Biochemist: The target is a GST N-terminal domain-containing protein, or possibly one domain of it: MLELYHFESCPYCQKVRNKLEELDVSYVSHPSLQGSRNRERAKKLTAEVQFPLLVDTDRNVVMIESDDICKYLEEHYGKRKS

The starting nanobody, numbered sequentially like the target, is: QVQLVESGGGLVQAGGSLRLSCAASGFTGDILGEAWYRQAPGKEREWVAAITVKNGETRYADSVKGRFTISRDNAKNTVYLQMNSLKPEDTAVYYCNVLGRETKSYGIMYWGQGTQVTVSA

Co-folded model of the target and the binder:
């Protein structure tokens, strides 16, 4: 299961959302505006809370940095062309 | 090879206390934080408490706040959960979770095998 902690006005988050859409990948969206419960949940996952934050529960991965997240998504969830 | 060894579970009467331990070994990189989760039969796993290694900041689920205390012995790479004023609803398998940094942007969550806590009325 992929989970994304993000917010709508964040351009770096938009980059990751665009990649997920391009790859046709379903994920759980956690809107993480300041003061939200989801921002507090993100703090429980890592000390260095930064958005976008991706959690891949199937692989036990926690990632930040939008470019690195996009590369990870392409590598592990890229569309199969057979 | 990363290993997490949990201990300290058992059977206790309501109102009693237990101290869980999770010893972490085999990490080659930084440990960013540690947490305790629990899962009762037929329920989803839930977060209980967390501690940030760098600054020692602690956080608790509302259901355990004031009763449970998470702490860390940095020299031993061991995290503890002191559980006081235990209630039957605290009955669950308790899991240690450790976030280990692999790179600046990539971390891995490691899970222990679980330790059973049973609180009888």
């Amino acid at each position: 299961m992929l989970e994304l902690y993000h917010f709508e006005s964040c351009p770096y988050c938009q980059k990751v959302r665009n990649k997920l859409e391009e790859l046709d990948v379903s994920y759980v969206s956690h809107p993480s505006l300041q003061g939200s419960r989801n921002r507090e949940r993100a703090k429980k996952l890592t000390a260095e809370v930064q958005f976008p934050l991706l959690v891949d529960t199937d692989r036990n991965v926690v990632m930040i940095e939008s470019d690195d997240i996009c590369k990870y998504l392409e590598e592990h969830y890229g569309k199969r062309k057979s | 090879q990363v290993q997490l060894v949990e201990s300290g579970g058992g059977l206790v009467q309501a109102g009693g206390s237990l101290r869980l331990s999770c010893a972490a070994s085999g990490f080659t990189g930084d440990i960013l934080g540690e947490a305790w989760y629990r899962q009762a039969p037929g329920k989803e796993r839930e977060w209980v408490a967390a501690i940030t290694v760098k600054n020692g900041e602690t956080r608790y689920a509302d259901s355990v706040k004031g009763r449970f205390t998470i702490s860390r012995d940095n020299a031993k790479n061991t995290v503890y959960l002191q559980m006081n004023s235990l209630k039957p609803e605290d009955t669950a398998v308790y899991y240690c979770n450790v976030l280990g940094r692999e790179t600046k942007s990539y971390g891995i969550m490691y899970w222990g095998q679980g330790t059973q806590v049973t609180v009888s009325a």

Structural biologist: All structures here are computed, and designs are judged by predicted interface scores, not by measured affinities.

Biochemist: The first step changes the binder's CDR3: Ser105 to Val and Tyr106 to Lys. What do the original residues touch?

Structural biologist: Ser105 lies against target Ile64, Glu65 and Asp68, hydrogen-bonding to Asp68 and pairing backbones with Ile64. Tyr106 rests on target Val61, Met63 and Tyr72. The variant underperforms in silico. The backbone pairing survives, but the Asp68 bond and Tyr72 contact disappear, and either loss could matter.

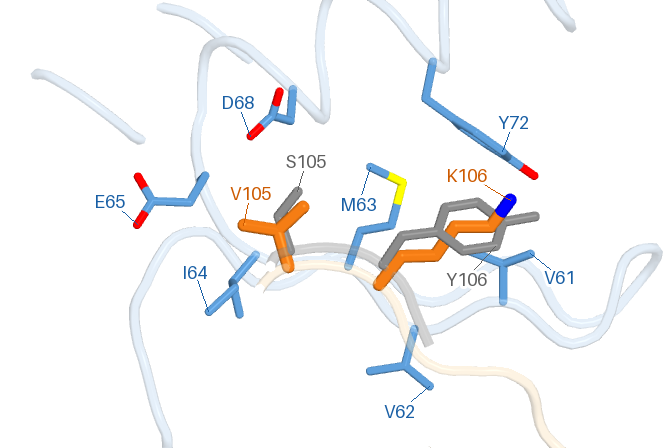
Ser105 to Val and Tyr106 to Lys near target Asp68 and Tyr72, with old side chains gray, new ones orange and target residues blue. Only one of the repeated predictions is pictured each time, with dashes for its possible hydrogen bonds; the discussion ignores those that don't recur across predictions.

Biochemist: What about Thr52 to Pro, in CDR2?

Structural biologist: Thr52 sits against target Ala47. Proline is far inferior by the score, and no reliable binding pose emerges. Its ring restricts the backbone and removes an amide hydrogen, which may distort CDR2.

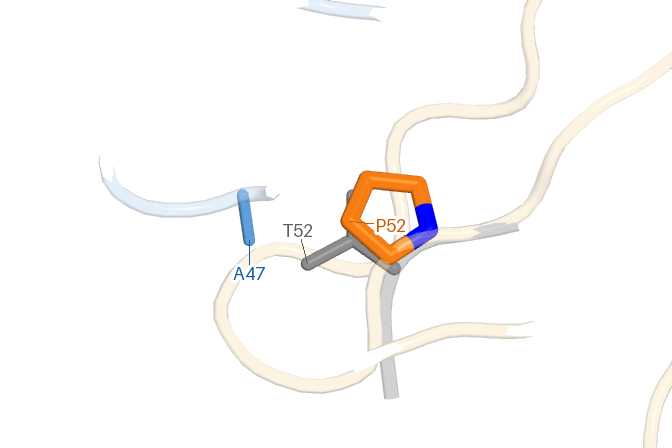
Thr52 to Pro beside target Ala47, with the designs superimposed.

Biochemist: And Arg59 to Leu with Leu99 to Ile?

Structural biologist: Binder Arg59, in CDR2, forms a salt bridge with target Glu40, though it also lies near the positive Lys43. Leu99, in CDR3, contacts target Thr46 and Val62. This pair underperforms badly in silico, leaving the placement uncertain. The missing charge or isoleucine's different branching could be responsible.

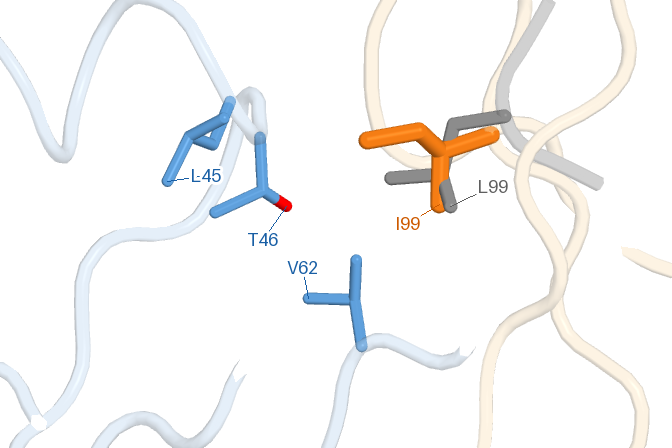
Leu99 to Ile near target Leu45, Thr46 and Val62.

Biochemist: How do Lys104 to Asn and Ile108 to His fare?

Structural biologist: Within CDR3, Lys104 only grazes target Ile64, while Ile108 brushes the target's Arg59, Asn60 and Val61. The result is greatly inferior by the score, with no dependable pose. Such light contacts do not explain so large a drop.

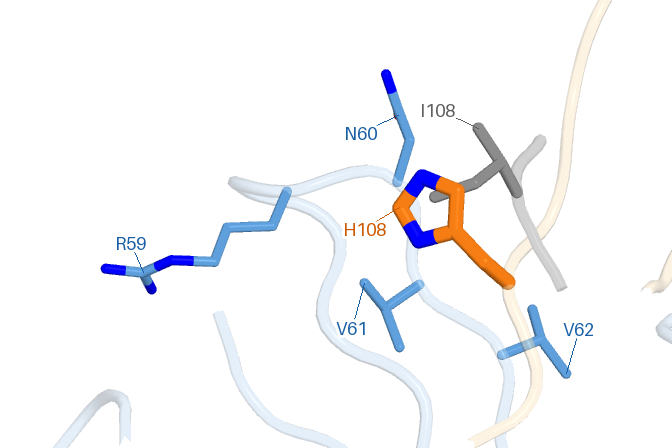
Ile108 to His beside target Arg59, Asn60 and Val61.

Biochemist: Next come Gly107 to Glu and Met109 to Phe.

Structural biologist: These CDR3 residues pair backbones with a target strand, Gly107 at Val62 and Met109 at Asn60. Met109 also leans on Asn60 and Val62. In silico, the variant underperforms by a wide margin and cannot be placed confidently. A new charge or a rigid ring might disturb the pairing, but neither is isolated.

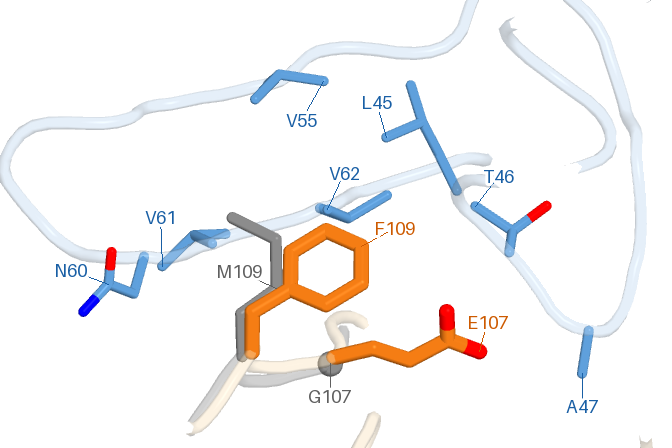
Gly107 to Glu and Met109 to Phe near target Thr46, Asn60 and Val62.

Biochemist: What does Ser105 to Tyr do?

Structural biologist: It replaces the small residue that hydrogen-bonds to target Asp68. By the score it is much inferior, and its pose is unresolved. An aromatic ring is probably too bulky beside target Ile64 and Glu65.

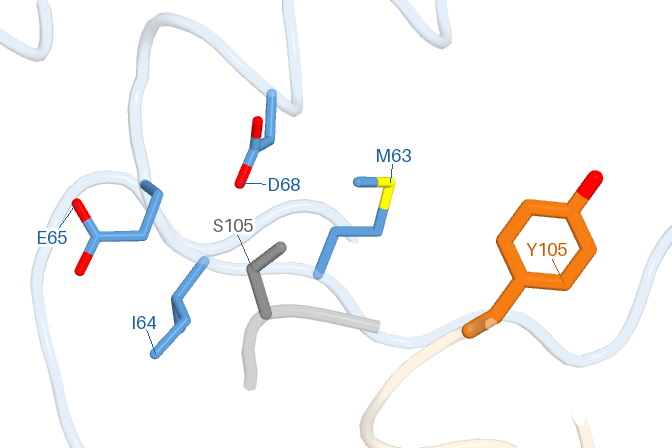
Ser105 to Tyr near target Ile64, Glu65 and Asp68, with the designs superimposed.

Biochemist: And Ser105 to Val alone?

Structural biologist: The same serine, with its Asp68 bond, is exchanged. Valine underperforms heavily in silico, giving no trustworthy pose. It lacks a hydroxyl, so that bond seems important. Why valine does less harm alongside Lys106 is unclear.

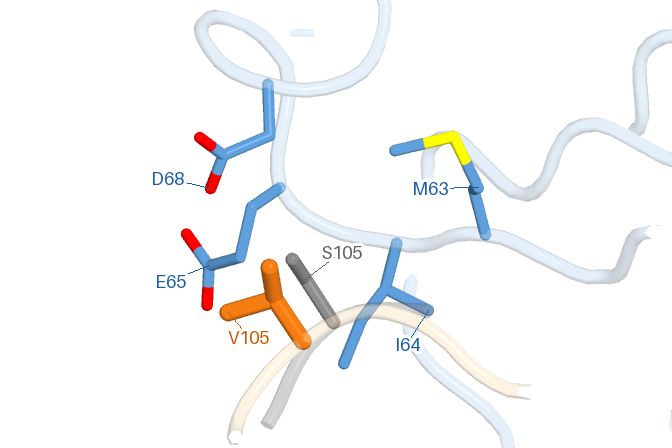
Ser105 to Val near target Ile64, Glu65 and Asp68.

Biochemist: What happens with Arg59 to Glu?

Structural biologist: That reverses the binder's charge beside target Glu40 and Lys43. It is inferior by the score, so the starting design remains the reference. Glutamate makes no lasting target contact, and the lost Glu40 salt bridge is a plausible cause.

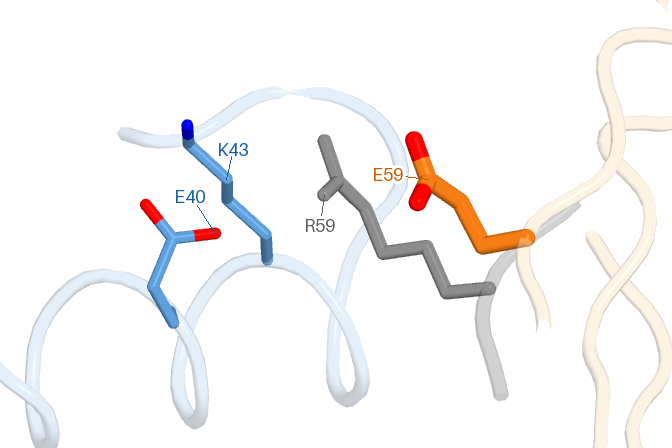
Binder Arg59 to Glu near target Glu40 and Lys43.

Biochemist: How about Leu32 to Met with Tyr106 to Met?

Structural biologist: Leu32, in CDR1, just reaches target Thr46 and Ala47, while Tyr106 covers Val61, Met63 and Tyr72. The pair outperforms the reference in silico and replaces it. Met32 lightly touches Thr46 and Glu48, and Met106 keeps the tyrosine's partners. A flexible nonpolar chain may suit that hydrophobic patch, though neither substitution can take the credit alone.

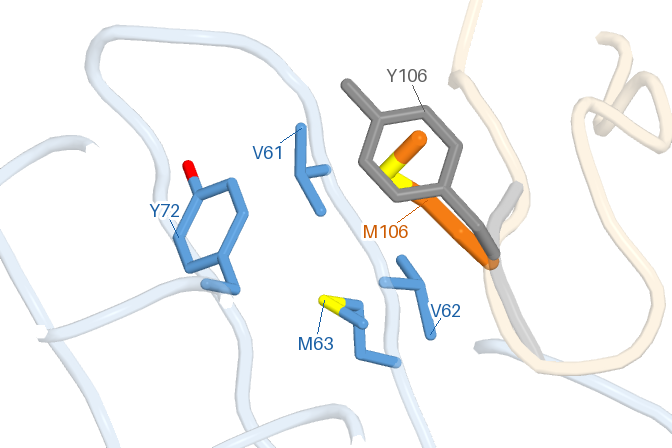
Tyr106 to Met against target Val61, Met63 and Tyr72.

Biochemist: Then Gly107 to Gln?

Structural biologist: Gly107 offers only its backbone bond to target Val62. Glutamine is superior by the score and is carried forward. It preserves that bond and adds hydrogen bonds to target Thr46 and Glu48. Meanwhile, binder Arg59 no longer sits close to Lys43's charge, and Leu99 loses touch with Val62. The new bonds likely drive the gain. A neutral amide can donate to Glu48, whereas the earlier glutamate might have repelled it.

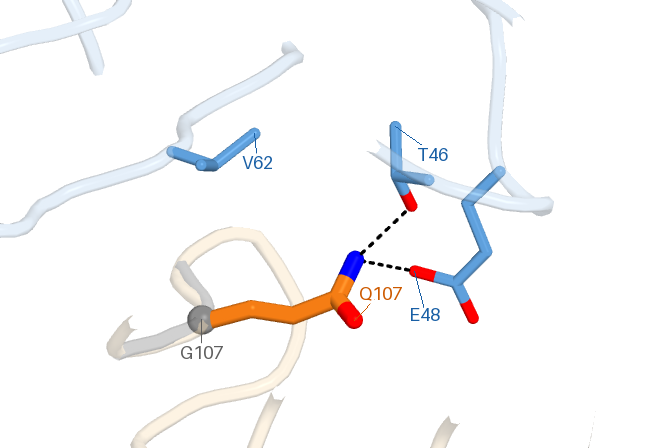
Gly107 to Gln near target Thr46, Glu48 and Val62.

Biochemist: How does Arg59 to Glu behave in this background?

Structural biologist: Here the binder's arginine hydrogen-bonds to the backbone of target Lys43. Glutamate again underperforms in silico. It forms a salt bridge with target Lys44 but approaches the negative Glu40. Binder Met32 gains contacts with Ala47 and Glu48, and Leu99 regains Val62, while Gln107 loses its Glu48 bond and Ile108 leaves Val61. The gains apparently fail to offset the repulsion and losses.

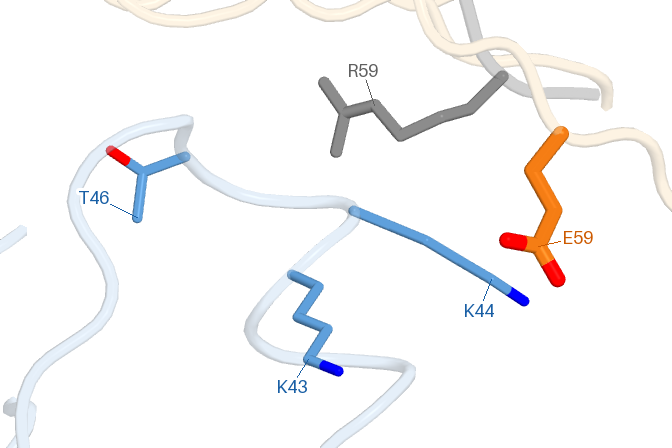
Binder Arg59 to Glu near target Lys43 and Lys44.

Biochemist: What about Gly33 to Gln, in CDR1?

Structural biologist: Gly33 has no persistent contact with the target. The variant is superior by the score and becomes the reference. Gln33 hydrogen-bonds to the backbone of target Leu45 and Ala47, and the binder's framework Trp47 gains a bond to the Lys44 backbone. Glutamine seems long enough to reach exposed backbone groups where the target helix ends.

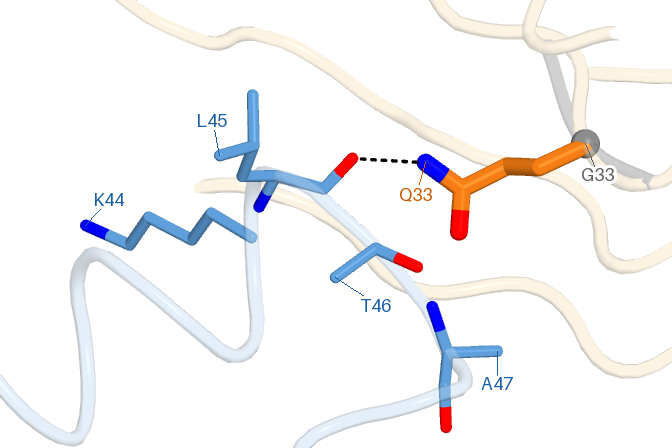
Gly33 to Gln beside target Lys44, Leu45, Thr46 and Ala47.

Biochemist: And Met109 to Glu?

Structural biologist: Met109 rests on target Asn60 and Val62, besides pairing backbones with Asn60. This step underperforms in silico. The pairing holds, but the packing goes, as does binder Trp47's bond to Lys44. A carboxylate is probably a poor cover for the nonpolar Val62.

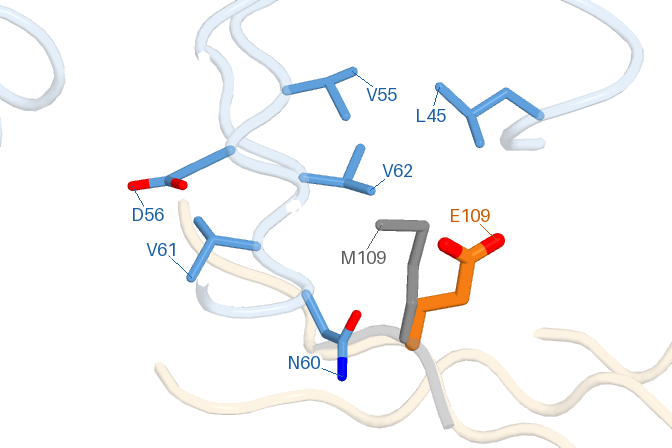
Met109 to Glu near target Asn60, Val61 and Val62.

Biochemist: What comes of Gln33 to Glu with Leu99 to Phe?

Structural biologist: Gln33 bonds to the target backbone at Leu45 and Ala47, and Leu99 contacts Thr46. The combination is far inferior by the score, and the binder docks differently. Glu33 now touches target Phe7, hydrogen-bonds to the Gln34 backbone and forms a salt bridge with Arg39, while Phe99 meets Phe51. Losing the amide donor or adding bulk may spoil the original fit.

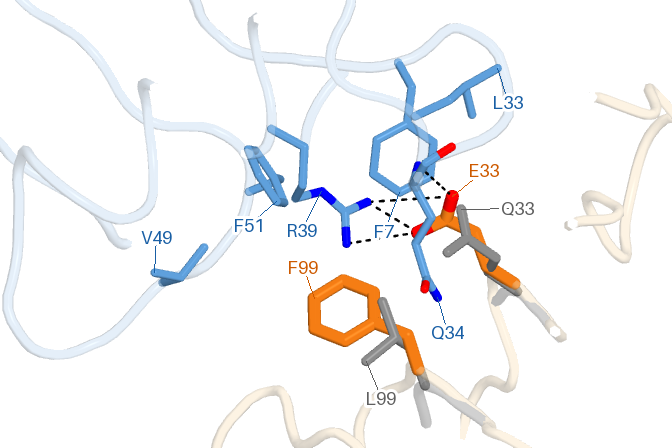
Gln33 to Glu and Leu99 to Phe with target Phe7, Gln34, Arg39 and Phe51, with the designs superimposed.

Biochemist: How does Ser105 to Asp compare?

Structural biologist: Ser105 still hydrogen-bonds to target Asp68 in the reference. Aspartate underperforms in silico. It keeps the packing and the Ile64 backbone pairing, but puts negative charge beside target Glu65 and Asp68, and binder Trp47 loses its Lys44 bond. Together with valine and tyrosine, this suggests the position needs a small hydrogen-bond donor.

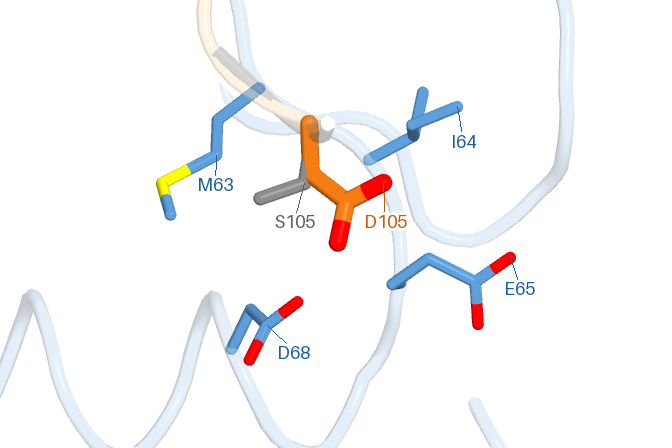
Ser105 to Asp near target Ile64, Glu65 and Asp68.

Biochemist: And Arg101 to Asp?

Structural biologist: Arg101, in CDR3, forms a salt bridge with target Glu48. By the score, the reversal is greatly inferior. Asp101 finds no stable partner, the pose shifts, and the bonds from binder Trp47 to Lys44 and Gln107 to Glu48 vanish. The salt bridge probably helps hold the binder in position.

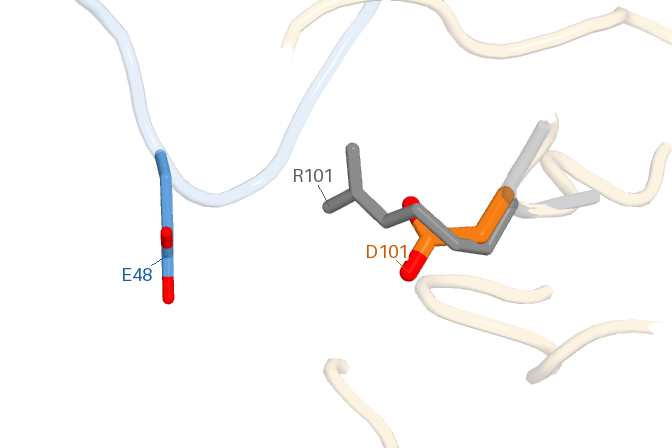
Arg101 to Asp near target Glu48.

Biochemist: What about Leu99 to Lys?

Structural biologist: Leu99 lies against target Thr46. Lysine underperforms in silico and is not kept. It contacts target Leu45 and hydrogen-bonds to its backbone, but binder Gln33 loses its bonds to Leu45 and Ala47, and Trp47 its bond to Lys44. Lysine appears to compete with Gln33, costing more than it adds.

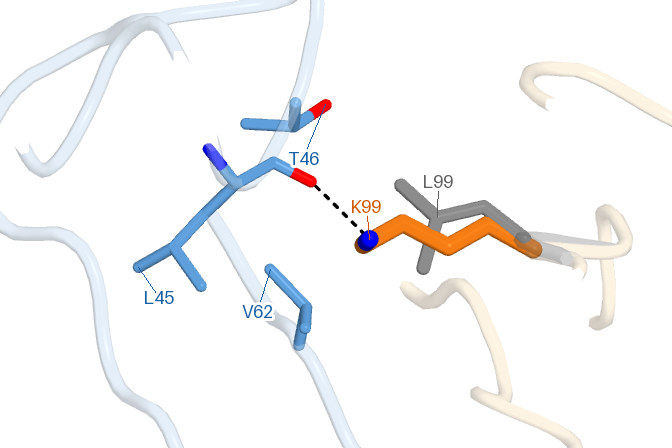
Leu99 to Lys near target Leu45, Thr46 and Val62.

Biochemist: Which design is best overall?

Structural biologist: The one combining Leu32 to Met, Gly33 to Gln, Tyr106 to Met and Gly107 to Gln. It is far superior to the start by the score, with a confidently predicted interface. Its sequence is: QVQLVESGGGLVQAGGSLRLSCAASGFTGDIMQEAWYRQAPGKEREWVAAITVKNGETRYADSVKGRFTISRDNAKNTVYLQMNSLKPEDTAVYYCNVLGRETKSMQIMYWGQGTQVTVSA

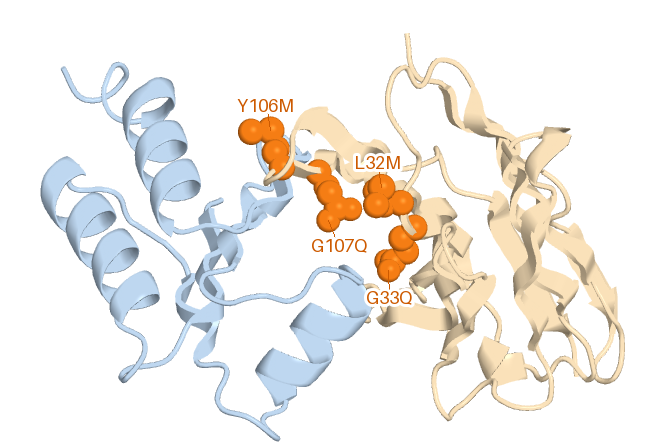
The final complex, with the target pale blue, the binder pale orange and side chains that differ from the start as orange spheres.

Biochemist: So what does this target want from a binder?

Structural biologist: The predictions favor a CDR3 that pairs backbones with target Asn60, Val62 and Ile64 through binder positions 109, 107 and 105. Along it, they favor serine at 105 for Asp68, and nonpolar chains such as methionine at 106, over Val61, Met63 and Tyr72, and at 109, over Val62.

Around target Lys43 to Glu48, they favor hydrogen-bond donors: binder Gln33, Trp47 and Arg59 for the backbone, Gln107 for Thr46 and Glu48, and the positive Arg101 for Glu48. Leucine at 99 rests on Thr46 without disrupting that network.

They disfavor acidic residues at binder positions 59, 101, 105 and 109, valine or tyrosine at 105, proline at 52 and lysine at 99. Added contacts seem to help the predicted interface when the existing hydrogen bonds survive.